Scientist: The starting design is a 66-residue minibinder against a MerR family transcriptional regulator from Bacilli.

Target: MYSIAEVAEKFDISKNTLRYYERIGLLDLIGRDSKGIRFYTDDNLDEINKIVHLRKVGASISEIRIFLSDEKKPTIETLQNRIQFLKHLNQKLAKEMIEINEQKDYIDKKLNQLVKTMDSPES

Starting binder: PTEPERKLEKLKVKAREFKVLLDEVDDQVDDVMKEEGHTKSENKQLRNFKKDLDSFEKFAEDILAQ

Structure prediction before any mutation:
């Protein structure tokens, strides 16, 4: 059994983030002791680990909710849903890479302009 | 570091986490592929899932190689 402080430290997230995930229904089955203090089980930690991984990839809360709802034994239909989810994540990563490359190109163009100005002072 | 360099390092972290998800789904596809009784169309769909996962993995590796 784990306290909210132990879980927050383990996953490098805030206690408020854990409370938020419970409040919006992303985490359920969180226990309370006789004083009403939250405790977390190993099953809770497994679920939190999945959420943290998905957030690190850049998945939205709604995307995570869909992914976690398909925990049953995999079928071709649930795999199709998971592949579409991964395809959307791949597209998000590709868009970020394009944006990074555009920024690099802009900086390179500005540096080239500055070099030309330094080599050819205004007359 | 420059802003695009900082963004690239964050993107690499995302790519590593994406690879973890890809491996999990790849194992699930393998498990379903081992089942008997799939139609010809279903076997084709399962093979297409493997092709998609391979493509996503190669893309993640391209990010990490930057």
């Amino acid at each position: 059994m784990y306290s909210i402080a132990e879980v927050a430290e383990k996953f490098d997230i805030s206690k408020n983030t854990l409370r938020y995930y419970e409040r919006i229904g992303l985490l359920d089955l969180i226990g309370r002791d006789s004083k009403g203090i939250r405790f977390y089980t190993d099953d809770n930690l497994d679920e939190i680990n999945k959420i943290v991984h998905l957030r690190k990839v850049g998945a939205s809360i709604s995307e995570i909710r869909i992914f976690l709802s398909d925990e049953k034994k995999p079928t071709i239909e649930t795999l199709q849903n998971r592949i579409q989810f991964l395809k959307h994540l791949n597209q998000k990563l590709a868009k970020e890479m394009i944006e990074i490359n555009e920024q690099k190109d802009y900086i390179d163009k500005k540096l080239n302009q500055l070099v030309k100005t330094m080599d050819s002072p205004e007359s | 570091p420059t802003e695009p360099e900082r963004k690239l390092e964050k993107l690499k972290v995302k790519a590593r986490e994406f690879k973890v998800l890809l491996d999990e789904v790849d194992d699930q596809v393998d498990d379903v592929m081992k089942e008997e009784g799939h139609t010809k169309s279903e076997n084709k769909q399962l093979r297409n899932f493997k092709k998609d996962l391979d493509s996503f993995e190669k893309f993640a590796e391209d990010i990490l190689a930057q």

How does it sit?

Colleague: Its two helices lie along a helical face of the target. The binder's Leu11, Phe18, Leu21, Phe49 and Phe56 cover a hydrophobic strip that includes target Val57, Leu79, Ile83, Leu86, Leu93 and Met97. All structures and outcomes here are computed predictions about the interface, not measurements. Each variant is compared with its parent, the best design so far.

Scientist: Will the target be bound less tightly after Val20→Phe/Lys58→Ala?

Colleague: No, about equally tightly in the prediction, so the parent stays. The new ring reaches target His53, where valine had no lasting contact, while binder position 58 stays off the target. An added contact doesn't guarantee a gain.

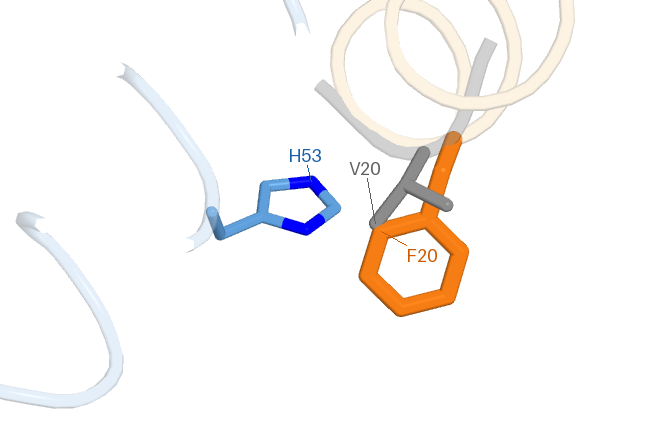
Val20→Phe beside target His53, with the old side chain gray, the new one orange and the target's residues blue. Throughout, dashed lines are the polar contacts of just the one model drawn; some don't hold up in repeat predictions, and the text doesn't count them.

Scientist: Does the Val32→Leu variant bind more tightly than the parent?

Colleague: No, predicted binding is essentially unchanged, and valine stays. Valine rests against target Pro74 and Leu79, and the longer leucine against Thr75, Ile76 and Leu79, apparently an even trade.

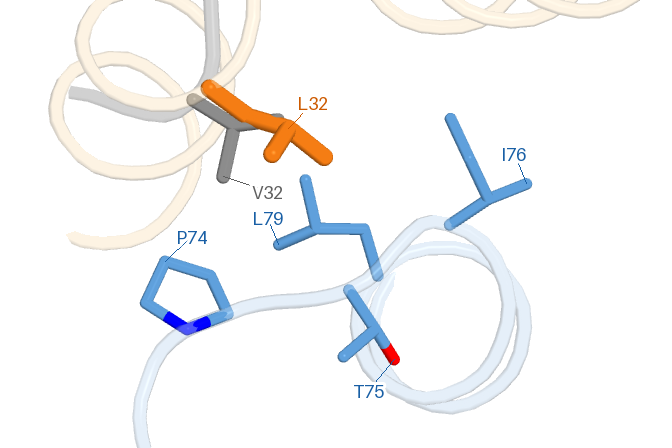
Val32→Leu with target Pro74, Thr75, Ile76 and Leu79.

Scientist: Is binding stronger or weaker with Glu17→Pro/Phe59→Asn?

Colleague: Neither; it is modelled as about equal, so both are left behind. Proline loses the hydrogen bond to target His53 but lies against it and Val57. Asparagine gives up target Leu93 and Ala94 and hydrogen-bonds to Asn90. Binder Ile63 now meets target Leu93 and Met97, which may compensate.

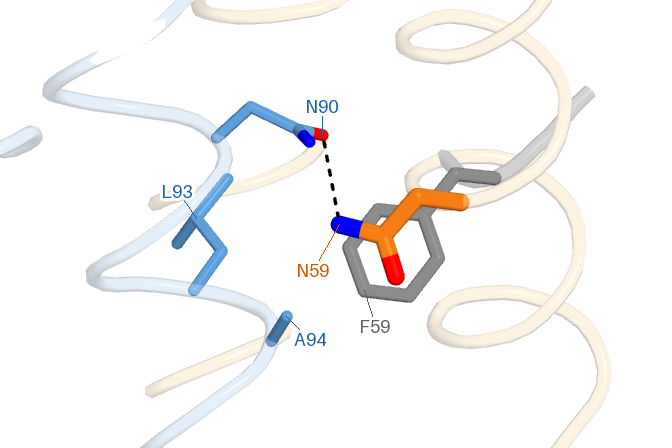
Phe59→Asn with target Asn90, Leu93 and Ala94.

Scientist: Tell me whether Val13→Pro/Glu24→Ile/Thr39→Ser/Phe59→Leu improves affinity.

Colleague: No, predicted affinity is steady, and the parent stands. Leucine preserves the ring's contacts with target Asn90, Leu93 and Ala94. The isoleucine only grazes target Lys50, and binder positions 13 and 39 have no regular partner.

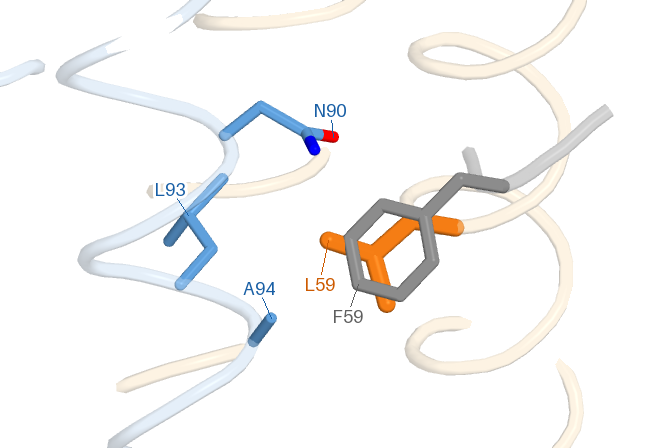
Phe59→Leu with target Asn90, Leu93 and Ala94.

Scientist: What is the expected affinity change for Glu17→Ser/Leu64→Val?

Colleague: An increase, making this the new parent. Serine keeps the hydrogen bond to target His53 but no longer reaches Lys56. Binder Val20 and Leu21 now settle against that histidine, and binder Glu24 against target Lys50. A shorter side chain may let the helix sit closer. Binder position 64 makes no lasting contact, though its contribution can't be separated out.

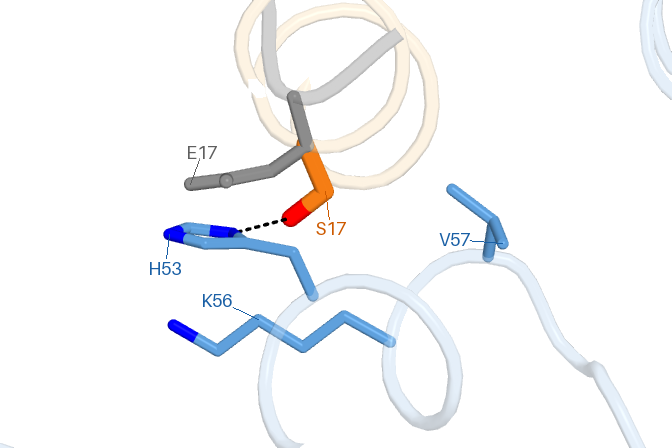
Glu17→Ser with target His53, Lys56 and Val57.

Scientist: Will the target be held less tightly after Glu3→Gly/Lys14→Gly/Phe18→Glu/Phe49→Leu?

Colleague: Yes, less tightly by prediction, so none is kept. Binder position 14 loses its salt bridge to target Glu96, and position 49 loses target Ile76. Binder Glu18 hydrogen-bonds to target Asn90, but leaves Leu86 and puts a charge beside Leu89 and Leu93. Burying charge is usually costly and glycines tend to loosen helices, so several causes are plausible.

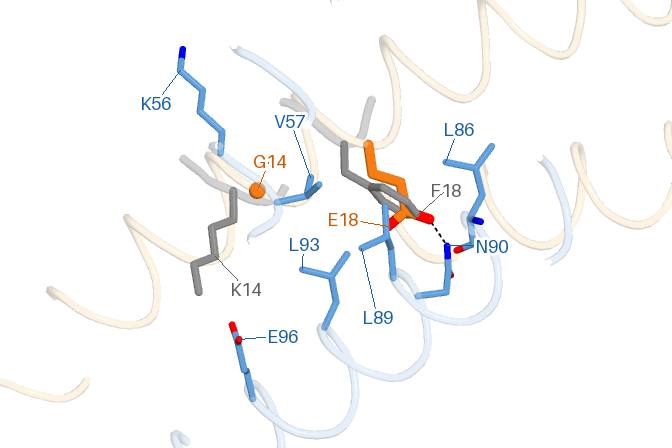
Phe18→Glu and Lys14→Gly with target residues including Val57, Leu86, Leu89, Asn90, Leu93 and Glu96.

Scientist: Does the Lys40→Glu variant bind more tightly than the parent?

Colleague: No, computed binding is essentially the same, and lysine stays. Neither side chain engages the target, which probably explains why reversing the charge matters so little.

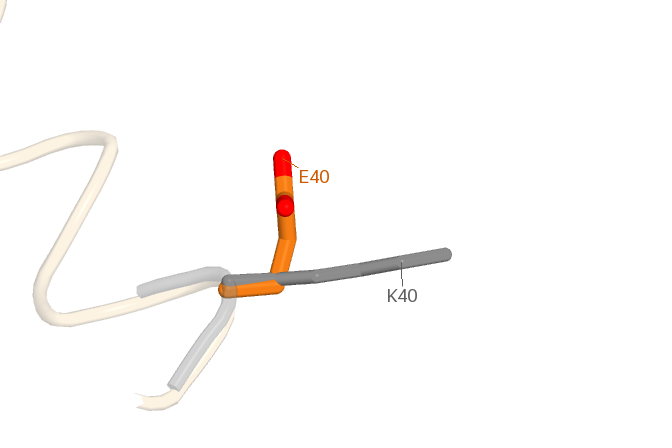
Lys40→Glu, with no target residue near enough to draw.

Scientist: Stronger or weaker for Val20→Phe by itself?

Colleague: Stronger, the prediction says, and it is carried forward. Valine touches only target His53, while the ring also covers Lys50, which binder Glu24 relinquishes. An aromatic face suits both a histidine ring and a lysine's hydrocarbon stem. Its earlier neutral showing came with Lys58→Ala and before Glu17→Ser/Leu64→Val, so the benefit seems to depend on context.

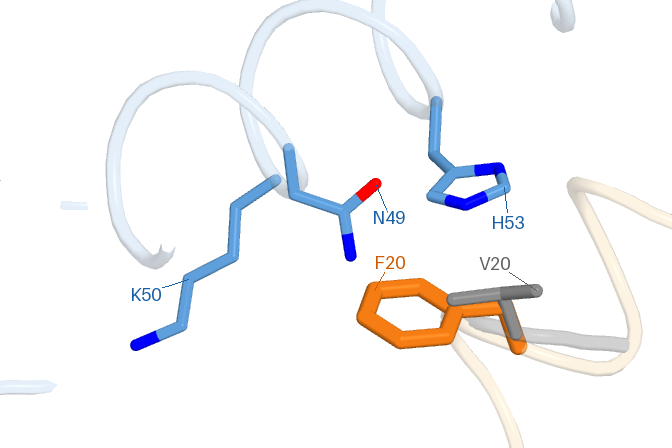
Val20→Phe with target Asn49, Lys50 and His53.

Scientist: Does Phe20→Val/Gln45→Thr/Asp54→Ala/Phe59→Asn improve affinity?

Colleague: No, predicted affinity drops, and the parent stays. Binder position 20 loses target Lys50, threonine scarcely reaches target Ile76, and asparagine again exchanges target Leu93 and Ala94 for a hydrogen bond to Asn90. Binder position 54 is off the interface. Undoing Phe20 is a likely contributor, since that ring helps as a single substitution.

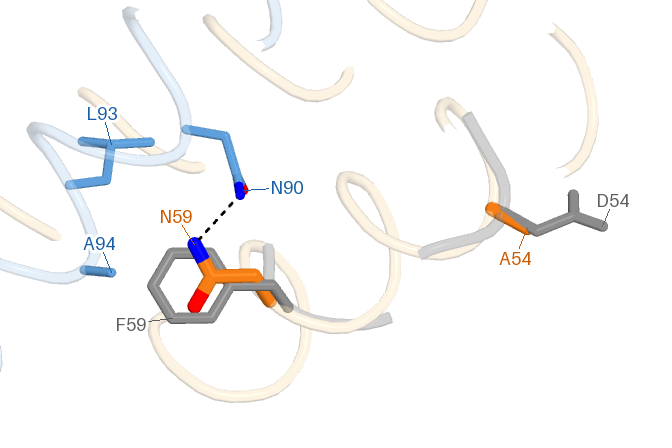
Phe59→Asn and Asp54→Ala with target Asn90, Leu93 and Ala94.

Scientist: What affinity change is expected for Pro4→His/Leu11→Tyr/Phe20→Asn/Phe56→Asp?

Colleague: A large predicted decrease, so the variant is dropped. Histidine loses target Gln103 and Ile107, asparagine merely brushes target His53, and aspartate abandons target Leu86 and Lys87. Binder Tyr11 keeps leucine's partners and hydrogen-bonds to the backbone of target Leu93, while binder Asp56 bonds to target Asn90. The polar gains apparently can't repay so much lost packing.

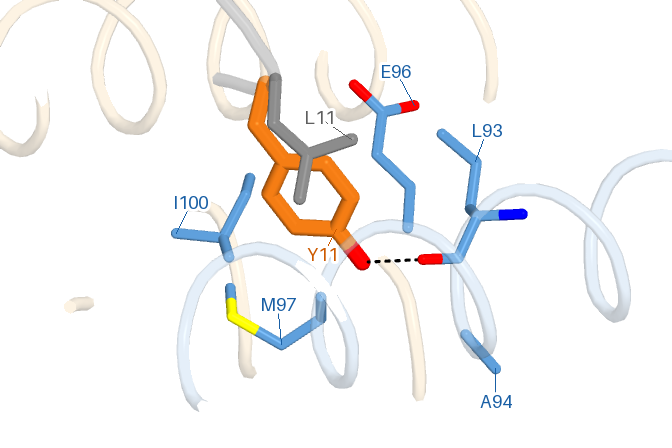
Leu11→Tyr with target Leu93, Ala94, Glu96, Met97 and Ile100.

Scientist: Will binding be less tight after Phe20→Val/Asn43→Thr/Phe59→Leu/Gln66→Asn?

Colleague: Yes, less tight as modelled, and nothing carries over. Binder positions 59 and 66 keep their partners, and 43 has none. Removing the ring at 20 again forfeits its contact with target Lys50, the likeliest cause, though binder Lys14 also loses packing against target Glu96.

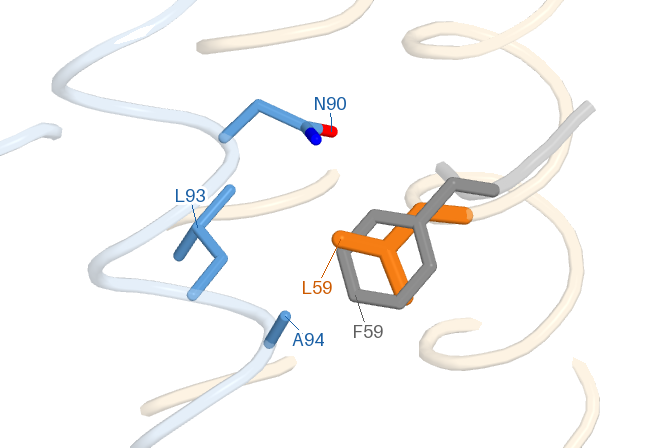
Phe59→Leu beside target Asn90, Leu93 and Ala94.

Scientist: Does Ser17→Glu/Glu24→Ile/Phe59→Leu/Val64→Leu bind more tightly than the parent?

Colleague: No; predicted binding is far weaker, so the parent remains. Binder Glu17 keeps the hydrogen bond to target His53 and reaches Lys56 and Val57, but binder Phe20 slips off target Lys50, and binder Leu8 off target Met97. Binder Leu59 retains the old contacts, while Ile24 and Leu64 make no lasting ones. Glutamate at 17 may hinder the ring at 20, which would also fit the very first variant.

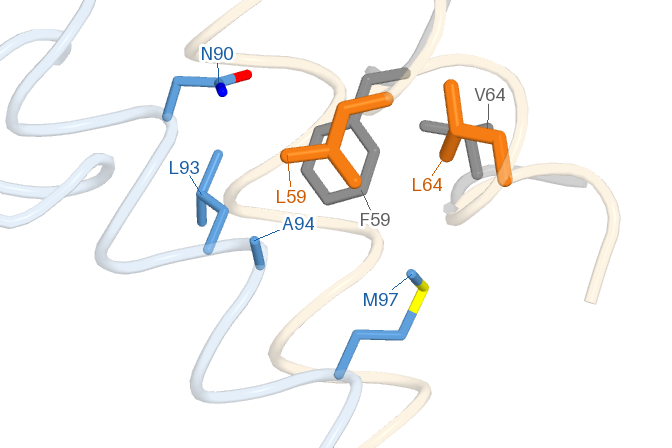
Phe59→Leu and Val64→Leu with target Asn90, Leu93, Ala94 and Met97.

Scientist: Which word fits binding with Glu35→Arg, stronger or weaker?

Colleague: Neither; it is predicted to be about equal, and glutamate stays. In the parent, that glutamate has no settled partner. Arginine leans on target Lys73 and hydrogen-bonds to the backbone of Pro74, but sitting near a positive lysine may offset the gain.

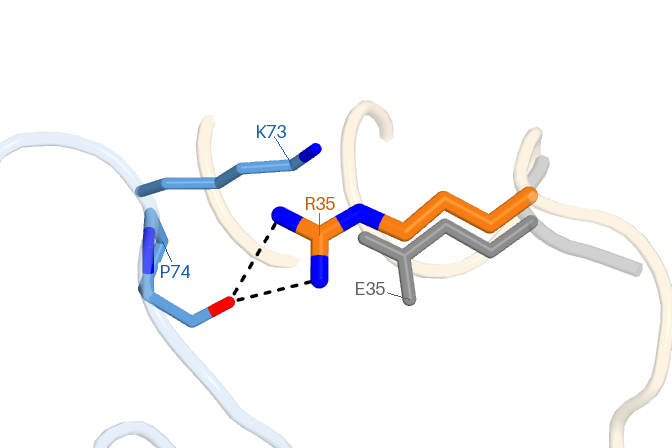
Glu35→Arg with target Lys73 and Pro74.

Scientist: Tell me whether Glu3→Leu improves affinity.

Colleague: No, computed affinity holds steady, so it isn't adopted. Glutamate has no persistent contact, and leucine only skims target Gln103, probably burying too little surface to matter.

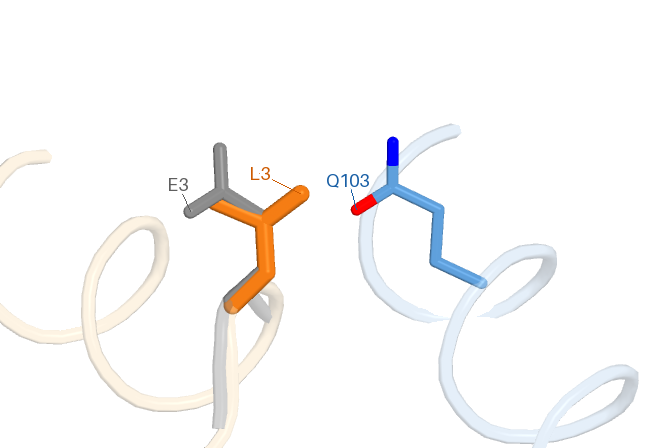
Glu3→Leu with target Gln103.

Scientist: What is the expected affinity change for Lys14→Val/Leu22→Ile/Glu24→Val/Gln45→Thr?

Colleague: An increase, and all four pass into the parent. Binder Val14 gives up the salt bridge to target Glu96 and nestles against the hydrophobic Val57 and Leu93. Binder Val24 meets target Lys50 and removes a negative charge near target Glu71. The isoleucine and threonine have only faint contact with target Leu86 and Ile76, respectively.

Elsewhere, binder Asp52 gains a salt bridge to target Lys87 and binder Ile63 reaches target Leu93 and Met97, though binder Gln28 loses its hydrogen bond to target Arg82. Better nonpolar fit and less repulsion may explain the result, but no substitution can be credited alone.

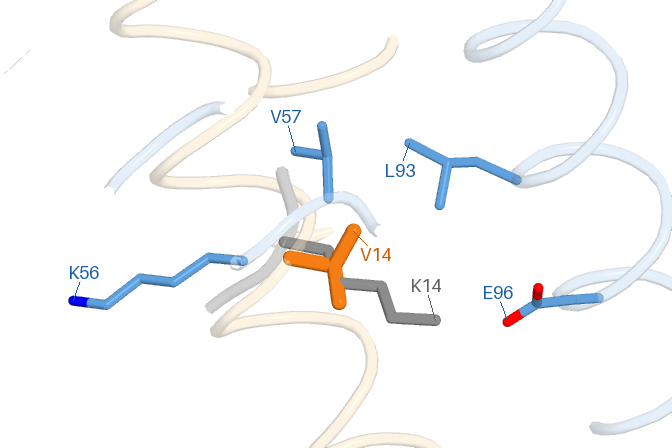
Lys14→Val with target Lys56, Val57, Leu93 and Glu96.

Scientist: Will the target be bound less tightly after Glu42→Leu?

Colleague: Yes, far less tightly in the prediction, so glutamate stays. It rests against target Ile76, whereas leucine makes only glancing contact with Ile76, Leu79, Gln80 and Ile83. The binder seems to shift: its Gln28 gains hydrogen bonds, but its Leu21, Asp52 and Phe59 lose their interactions with target Phe67, Lys87 and Asn90, respectively. The local contacts don't explain so large a drop.

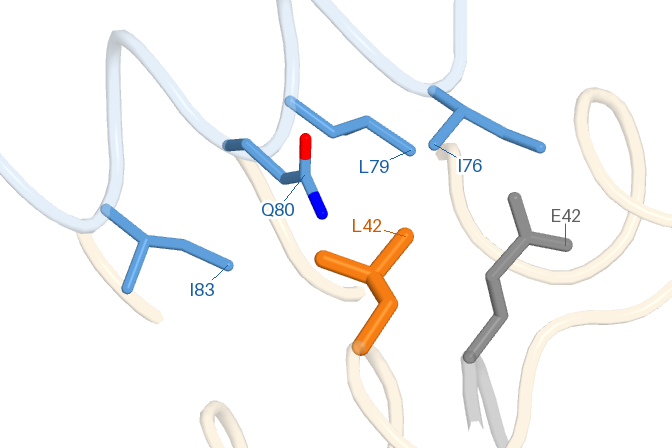
Glu42→Leu, with the old binder laid onto the new pose, beside target Ile76, Leu79, Gln80 and Ile83.

Scientist: Does Ser17→Glu/Phe18→Tyr/Phe20→Val/Thr45→Gln bind more tightly than the parent?

Colleague: No; modelled binding is much weaker, and the variant is set aside. Glutamate gains a salt bridge to target Lys56, tyrosine adds a hydrogen bond to the backbone of target Leu86, and glutamine just brushes target Ile76 and Gln80. However, binder position 20 loses target Asn49 and Lys50, and binder Val24 loses that lysine too. Those losses, perhaps with the cost of burying a hydroxyl among leucines, may outweigh the new bonds.

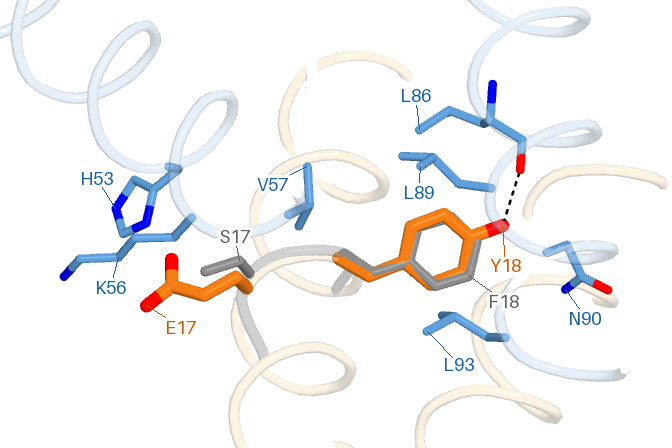
Phe18→Tyr and Ser17→Glu with target residues including His53, Lys56, Leu86, Leu89 and Leu93.

Scientist: Which design is best overall?

Colleague: The one carrying Lys14→Val/Glu17→Ser/Val20→Phe/Leu22→Ile/Glu24→Val/Gln45→Thr/Leu64→Val. It is predicted to bind far better than the start, with a confidently modelled interface.

Final binder: PTEPERKLEKLKVVARSFKFLIDVVDDQVDDVMKEEGHTKSENKTLRNFKKDLDSFEKFAEDIVAQ

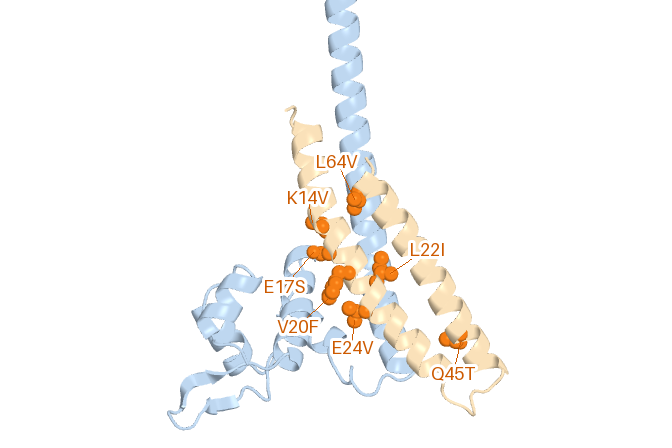
The whole final complex, with the target pale blue, the binder pale orange and side chains that differ from the start as orange spheres.

Scientist: So what does this target want from a binder?

Colleague: The predictions favor a long hydrophobic face. Binder Leu11 and Phe18 cover the target's stretch from Leu86 to Ile100, and binder Leu21 meets target Leu54, Val57 and Phe67. From the other helix, binder Phe49, Phe56 and Phe59 follow the target from Ile76 to Ala94, although position 59 appears tolerant of leucine or asparagine in the starting background.

Around target Lys50 and His53, they favor a small hydrogen-bonding residue at binder position 17 with an aromatic ring at 20. Compact nonpolar residues at 14 and 24 also look suitable, though that evidence comes from combined substitutions.

They argue against leucine in place of binder Glu42 and against removing Phe20. Less certainly, they disfavor acidic residues at binder positions 18 and 56, and glutamate at 17. Substitutions at the fringe, such as positions 3, 35 and 40, offer little, and extra hydrogen bonds or salt bridges don't reliably make up for lost packing.